The starting design was a 69-residue helical minibinder that lay with its first and third helices against a bacterial HPt domain-containing protein.

Target sequence: MKKERGQEAMDEKFRKQLEENGADVDTTVKRFMGNEAIYMKFIMKFLDDDNYDKLKANLKAGNFEETFNSAHTLKGVAANLGIDPVSAVAAEISDLLRHKQADEVDVEKLDVLTEKLGEVYFRFKEILKANKS

Starting design: EEEREEFRNFTREEFMRLFQIMQQLFQLDDPEQLRRLRREFDERMRNNGPNGDTALRLFEAFERAEEEQ

This is the structural model for those sequences.
């Protein structure tokens, strides 16, 4: 006997978890041809994302160019998947670093934003892990 | 009723966007792999069209390309 809704379409509980945390599921699914099964496949790939780890490591090393690249990539990936809170904070970090000389970077604000990014980033990863199977 | 010639362009454009999202998700930057995947994209679009099955099969092709490297 097959699980008809939980396997191919988004479980109602999973959808609610995403929405309560700021994702606009209806708008995002339209981007995936209105197909929830396709969206599920794509969003679960986010569990393999390492851009936050790269961002944090490069920030610690003072490599602002690679910090920007990771933030910019994460912004795009999260936006395409409808993980809007992650995309929004990644965008703030990206904007703070764009076109800046190293001595123009507000490192204190960057540290605050990086901690904020981690909070939403891992929150969504936990939601995804709980609904993977 | 809601399908017109303009919708055909949106469908193709939307599907090209999905391909770009796959490139971003898998972070593939090897030009030869990307050329091969684009060729498979064209073939599947021609033979099966821009639908859910085509998207899933392309996603699987990206998974295999990632595992090869």
């Amino acid at each position: 006997m097959k699980k008809e809704r939980g396997q191919e379409a988004m479980d109602e509980k999973f959808r609610k978890q995403l929405e309560e945390n700021g994702a606009d599921v209806d708008t995002t699914v339209k981007r995936f041809m209105g197909n929830e099964a396709i969206y599920m496949k794509f969003i679960m790939k986010f569990l393999d994302d390492d851009n936050y780890d790269k961002l944090k490591a490069n920030l610690k090393a003072g490599n602002f160019e690679e910090t920007f690249n990771s933030a910019h990539t994460l912004k795009g990936v999260a936006a395409n998947l409808g993980i809007d809170p992650v995309s929004a904070v990644a965008a703030e970090i990206s904007d703070l670093l764009r076109h800046k000389q190293a001595d123009e970077v507000d490192v204190e604000k960057l540290d605050v934003l990086t901690e904020k990014l981690g909070e939403v980033y891992f929150r969504f990863k936990e939601i995804l892990k709980a609904n993977k199977s | 009723e809601e399908e017109r010639e303009e919708f055909r362009n949106f469908t193709r454009e939307e599907f090209m966007r999905l391909f770009q999202i796959m490139q971003q998700l898998f972070q593939l930057d090897d030009p030869e792999q990307l050329r091969r995947l684009r060729r498979e994209f064209d073939e599947r679009m021609r033979n099966n069209g821009p639908n859910g099955d085509t998207a899933l099969r392309l996603f699987e092709a990206f998974e295999r390309a990632e595992e090869e490297q």

Every structure and every effect on binding described here was predicted by computation, and none was measured.

Along binder helix 1, F15 and L18 covered target M33, with L18 also meeting target F32, while I21, M22 and L25 gathered around target F42. Binder Q24 rested on target V77 and hydrogen-bonded to target N80, and binder F26 lay against target K45. From helix 3, L56 and F59 together spanned target I38, K41, F42 and K45, and E66 formed a salt bridge with that last lysine. Each round made substitutions in the best binder so far, termed the parent.

In round 1, the predicted consequence of G52A and E60D was stronger binding. Both lay in helix 3. Alanine, like the glycine before it, only grazed target I38, though it also brushed target N35. Binder D60 formed a salt bridge with target K41, where the longer glutamate had found no stable partner. Either this charge pair or alanine's greater helix propensity could have contributed. The variant became the parent.

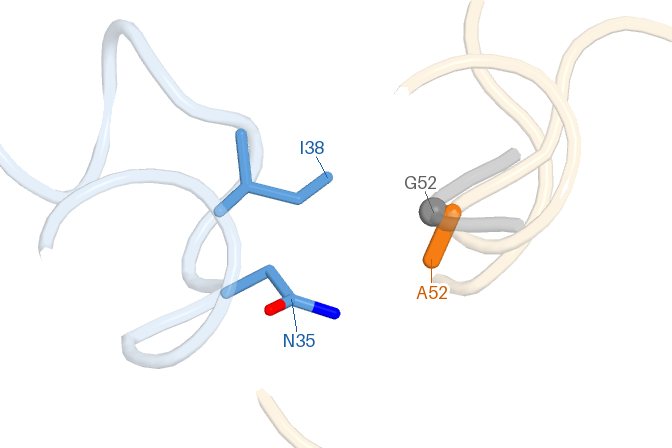
G52A beside target N35 and I38, with the old side chain in gray, the new one in orange and target residues in blue. Here and below, any dashes link polar atoms that lie close in one sampled model; only those that persist from model to model count as bonds in the text.

The round 2 variant, E14Q with L56D, showed essentially no change in computed affinity. In helix 1, position 14 lost its contact with target M33. In helix 3, L56 had packed against target I38 and K41, whereas aspartate paired with the lysine's charge, and binder A55 now met target I38. These new contacts may have offset the losses. The parent was retained.

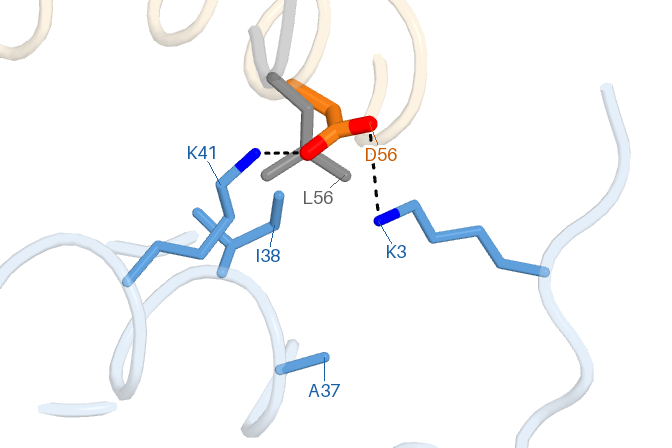
L56D with target A37, I38 and K41.

Introducing E2L, R8Q and F10P in round 3 was predicted to leave binding about as it was. All three fell in the binder's N-terminal loop, where positions 2 and 8 made no lasting target contact before or after. Proline gave up the packing of F10 against target M33 and I38, and the binder shifted, which suggested that this aromatic contact was dispensable. The substitutions were not kept.

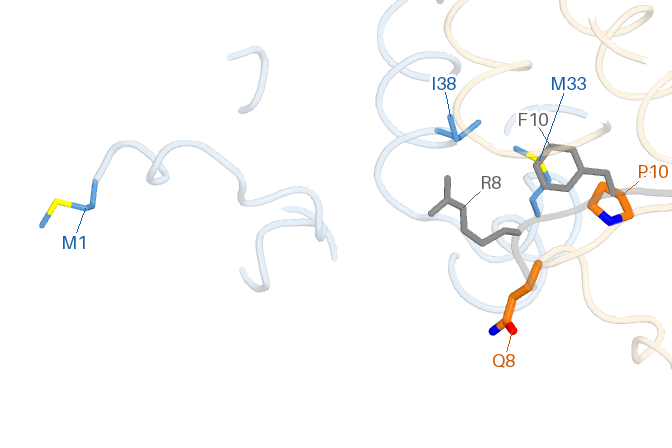
F10P and R8Q with target M33 and I38.

Modelled binding under F10I, E14Q and L56F, in round 4, was roughly preserved. Binder positions 10 and 14 both let go of target M33, and position 10 of target I38 too. The larger F56 kept the leucine's partners and reached target A37, while binder I21 and A55 picked up target R31 and I38, respectively. Position 56 thus seemed to tolerate both a charge and a ring. The parent stood.

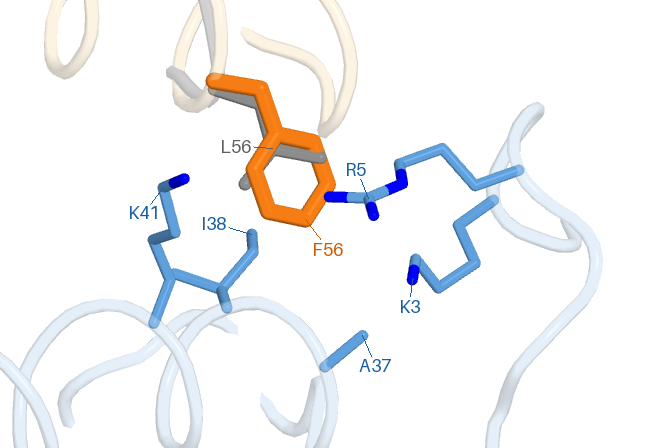
L56F with target A37, I38 and K41.

Round 5 combined R4S, L18F and M22W, giving what was expected to be a much worse binder. Loop position 4 stayed clear of the target. In helix 1, L18 had touched target F32, M33 and F42, but phenylalanine kept only F32. Tryptophan still met target F42, as methionine had, yet the binder moved and its Q24 lost the hydrogen bond to target N80. The added bulk plausibly disturbed a close fit, and the variant was discarded.

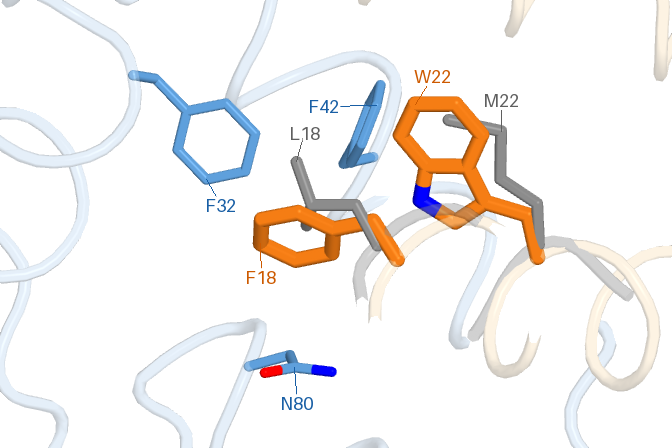
L18F and M22W with target F32, F42 and N80, the old binder superimposed on the new pose.

Round 6 evaluated E2L, E5Q and Q20G, and the result was a tighter predicted binder than the parent. Neither the two loop positions nor position 20 in helix 1 contacted the target steadily, before or after. Binder L18 gained packing against target I38, perhaps through a small adjustment in seating, but the contacts did not reveal which substitution mattered. All three were carried forward in the new parent.

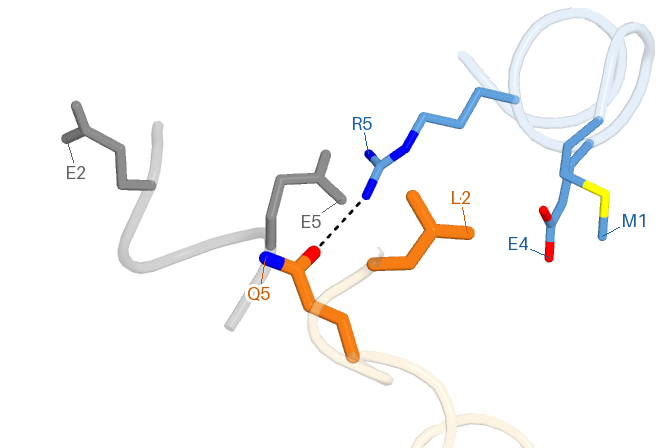
E5Q and E2L with target M1, E4 and R5, the old binder superimposed on the new pose.

In round 7, R8Q, E14Q and D42E had the computed effect of weakening binding. Position 14 again left target M33, while loop position 8 and helix 2 position 42 remained off the interface. The binder settled differently, gaining contacts that included a hydrogen bond from its Q27 to target D50. However, its F10 and L18 lost target I38, and its L25 lost target L81. The lost hydrophobic packing may have outweighed the gains, though the cause of the movement was unclear. The parent was kept.

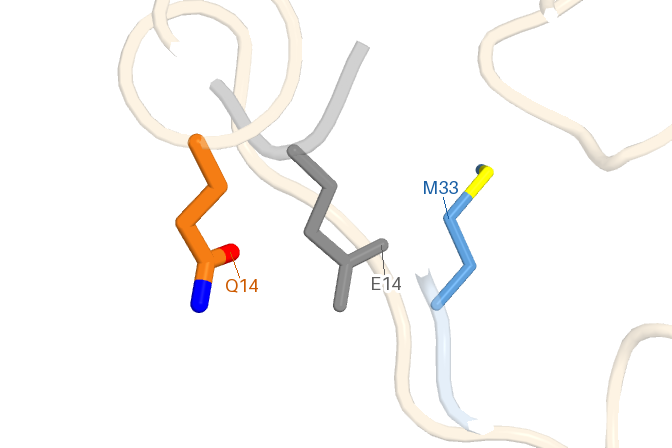
E14Q with target M33.

The round 8 variant, carrying M22Q, L56I and F59L, showed a large loss in predicted affinity and was dropped. In the parent, M22 and F59 both pressed on target F42, with F59 also against target K41 and K45, and L56 against target I38 and K41. The variant could not be placed reliably, so its contacts were unknown. A polar amide and a smaller side chain may have covered the target's phenylalanine poorly.

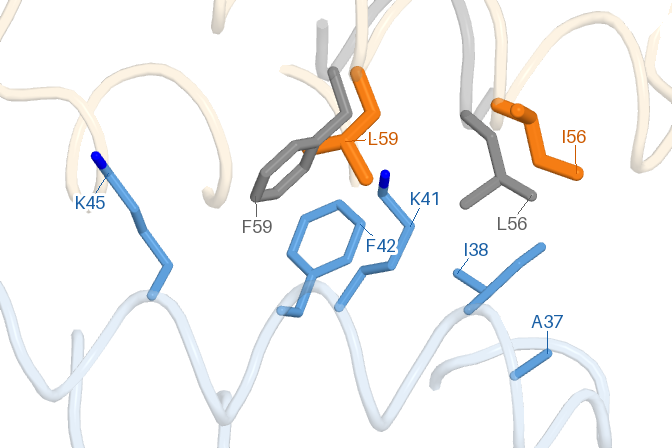
F59L and L56I with target I38, K41, F42 and K45.

Introducing F10L, T54S and E66A in round 9 lowered modelled binding sharply. Leucine in the loop kept target M33 but lost target I38, and helix 3 position 54 had no steady contact in either form. Further along that helix, alanine removed the salt bridge from E66 to target K45, along with an unfavorable approach to target D48. Since earlier changes at position 10 had been tolerated, the missing salt bridge was the likelier cause, although it was not isolated. The parent remained.

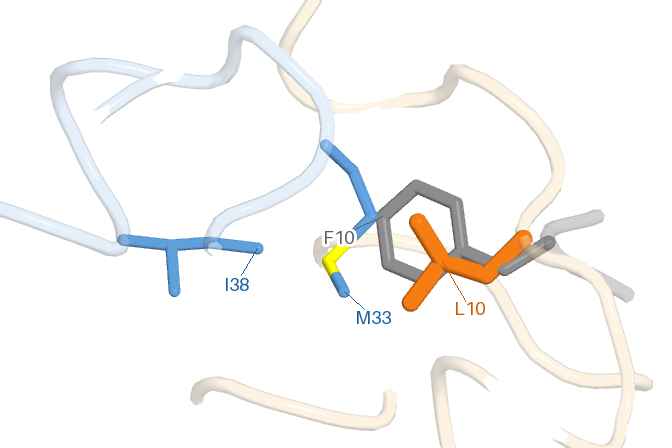
F10L with target M33 and I38.

Under E14D and L25K, in round 10, predicted binding was severely impaired. In helix 1 of the parent, E14 lay on target M33, and L25 sat among target F42, K45 and L81. No dependable arrangement emerged for the variant, which was set aside. Lysine at position 25 would bring a positive charge into a largely nonpolar site beside a target lysine, a more plausible liability than shortening E14.

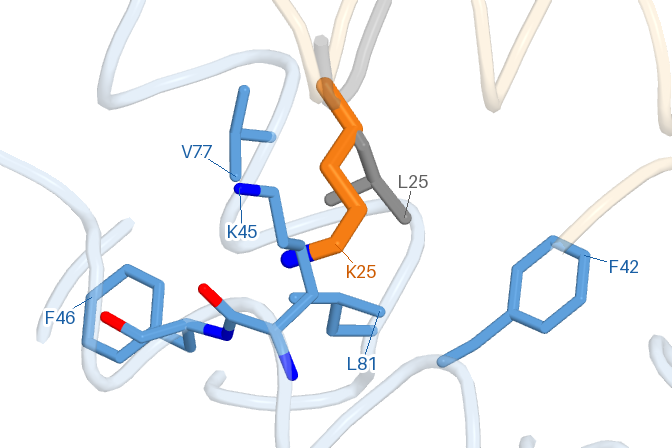
L25K with target F42, K45, F46, V77 and L81, the variant superimposed on the earlier design's pose.

Round 11 paired Q5A with Q24H, and the prediction was a far poorer binder. In the loop, alanine brushed target Q7 where glutamine had made no stable contact. In helix 1, Q24 had rested on target G76 and V77 and hydrogen-bonded to target N80, whereas histidine merely skimmed the latter two. Its rigid ring perhaps could not reproduce the reach of the flexible amide, though a contribution from position 5 could not be excluded. Neither substitution was kept.

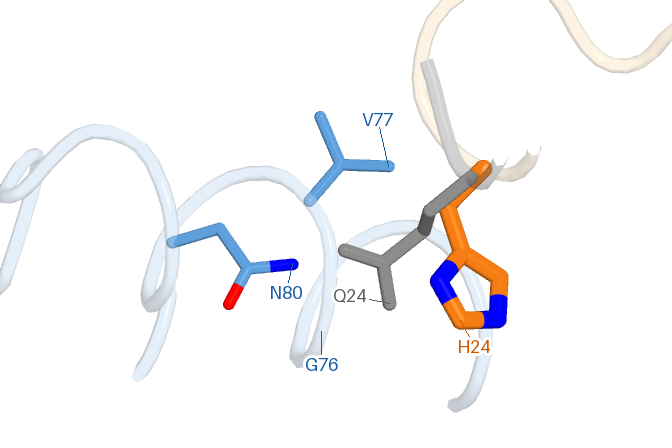
Q24H with target G76, V77 and N80.

Round 12 examined M22Y, Q24F and D60W, and the variant was computed to bind far more loosely than the parent, which was retained. Large aromatics replaced the methionine on target F42, the glutamine bonded to target N80 and the aspartate paired with target K41. With no trustworthy model of the complex, crowding and the removal of polar partners remained possible explanations that could not be separated.

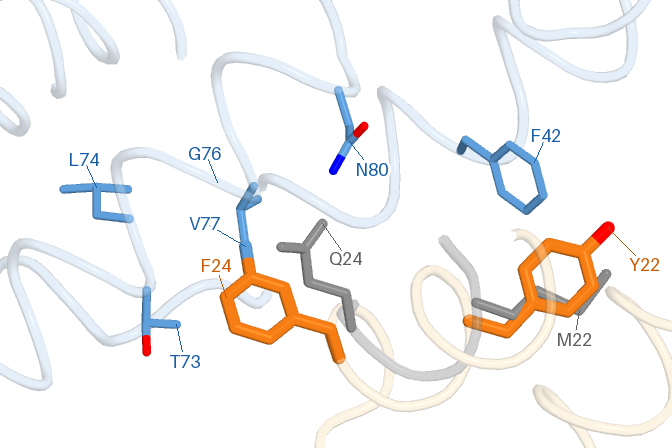
Q24F and M22Y with target F42, G76, V77 and N80.

In round 13, the predicted consequence of L18K and A52L was greatly weakened binding. Binder L18 had nestled among target F32, M33 and I38, and binder A52 had packed against the same isoleucine. The variant's placement was uncertain. Burying a charge in this hydrophobic patch would be costly, and leucine may also have been too large for position 52. The parent was unchanged.

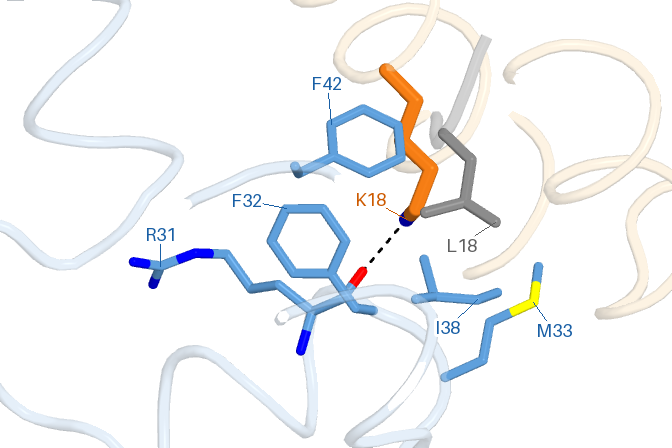
L18K with target F32, M33, I38 and F42.

The round 14 variant, Q24G with E66A, showed a loss in modelled affinity and was not adopted. Glycine kept only a glancing contact with target V77, without the hydrogen bond to target N80, and alanine again abandoned target K45. Binder L18 and L25 lost target I38 and L81, respectively, while binder I21 and Q27 gained target R31 and T73. The decline was milder than in rounds 9 and 11, a caution against assigning those larger losses wholly to the missing polar bonds.

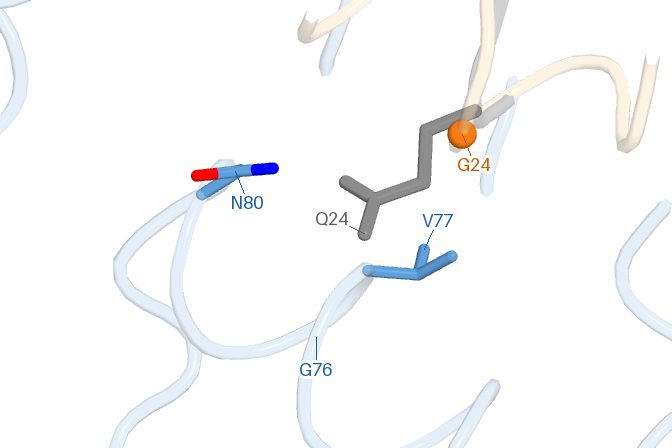
Q24G with target G76, V77 and N80.

Introducing R8Q, N9R and A55V in round 15 left expected binding about level. In the loop, position 9 stayed free, but Q8, unlike the arginine, hydrogen-bonded to target N35 and the backbone of target M33. In helix 3, valine packed against target I38 and F42, where alanine had only grazed the former. Binder L18 meanwhile lost target I38, so packing may have been redistributed more than increased. The parent stayed in place.

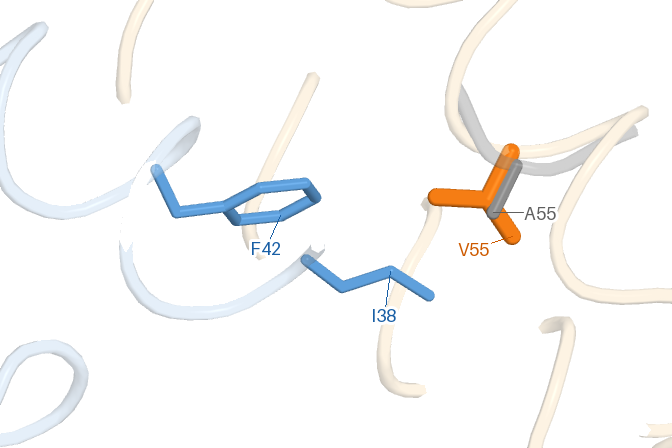
A55V with target I38 and F42.

Computed binding under E6V and Q27R, in round 16, was essentially preserved. Both were loop positions, and position 6 engaged the target in neither form. Binder Q27 had lightly touched target T73, whereas arginine formed a salt bridge with target D50 but also approached the positive target K54. Attraction and repulsion may have cancelled, and the substitutions were not carried forward.

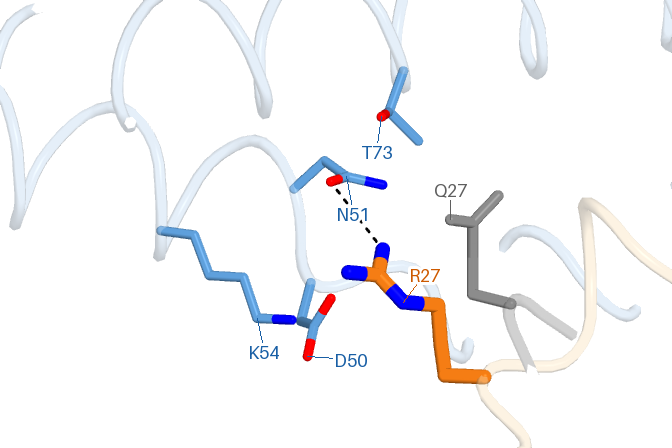
Q27R with target D50, K54 and T73.

Round 17 joined L18S and F26Y, giving a much weaker binder by prediction. In helix 1 of the parent, L18 had covered target F32, M33 and I38, and F26 had lain along target K45. No reliable bound structure was obtained, and the variant was discarded. A small polar serine would probably leave the hydrophobic patch unfilled, although the tyrosine's added hydroxyl was not tested separately.

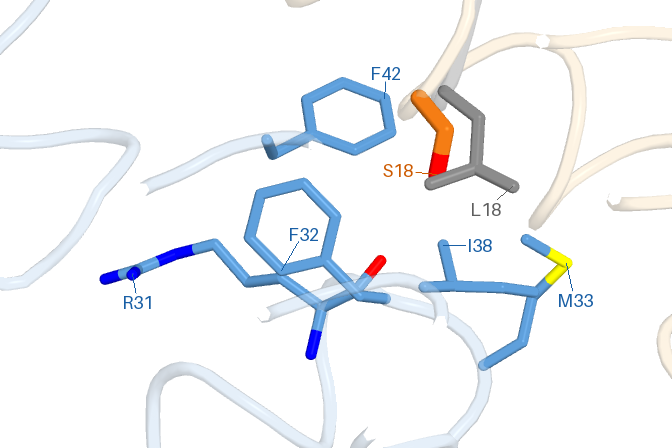
L18S with target F32, M33, I38 and F42.

The best design overall was the parent established in round 6, carrying E2L, E5Q, Q20G, G52A and E60D. It was predicted to bind better than the starting design, and its interface was modelled with confidence.

Final design: ELERQEFRNFTREEFMRLFGIMQQLFQLDDPEQLRRLRREFDERMRNNGPNADTALRLFDAFERAEEEQ

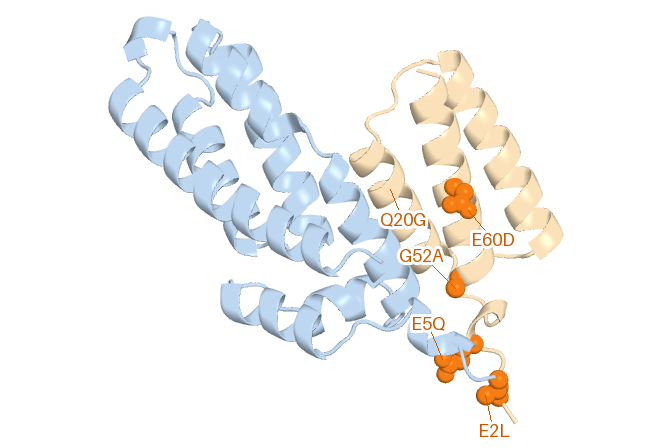
The whole final complex, with the target in pale blue, the binder in pale orange and the side chains that differ from the start as orange spheres.

Because substitutions always came in groups, the preferences of single positions remained inferences. The predictions favored a closely fitted hydrophobic center, with binder L18 on target F32, M33 and I38, binder I21, M22, L25 and F59 around target F42, and binder F26 along target K45. Around that center they favored glutamine at binder position 24 for target N80, alanine at 52 against target I38, and acidic side chains at 60 and 66 for target K41 and K45. Binder positions 10, 14 and 56 appeared more permissive, and extra polar contacts from the loops brought no evident gain. The changes to avoid, on these predictions, were charged, polar or bulkier residues at binder position 18, polar or aromatic ones at 22, a charge at 25, a smaller side chain at 59, and the replacement of Q24 or E66.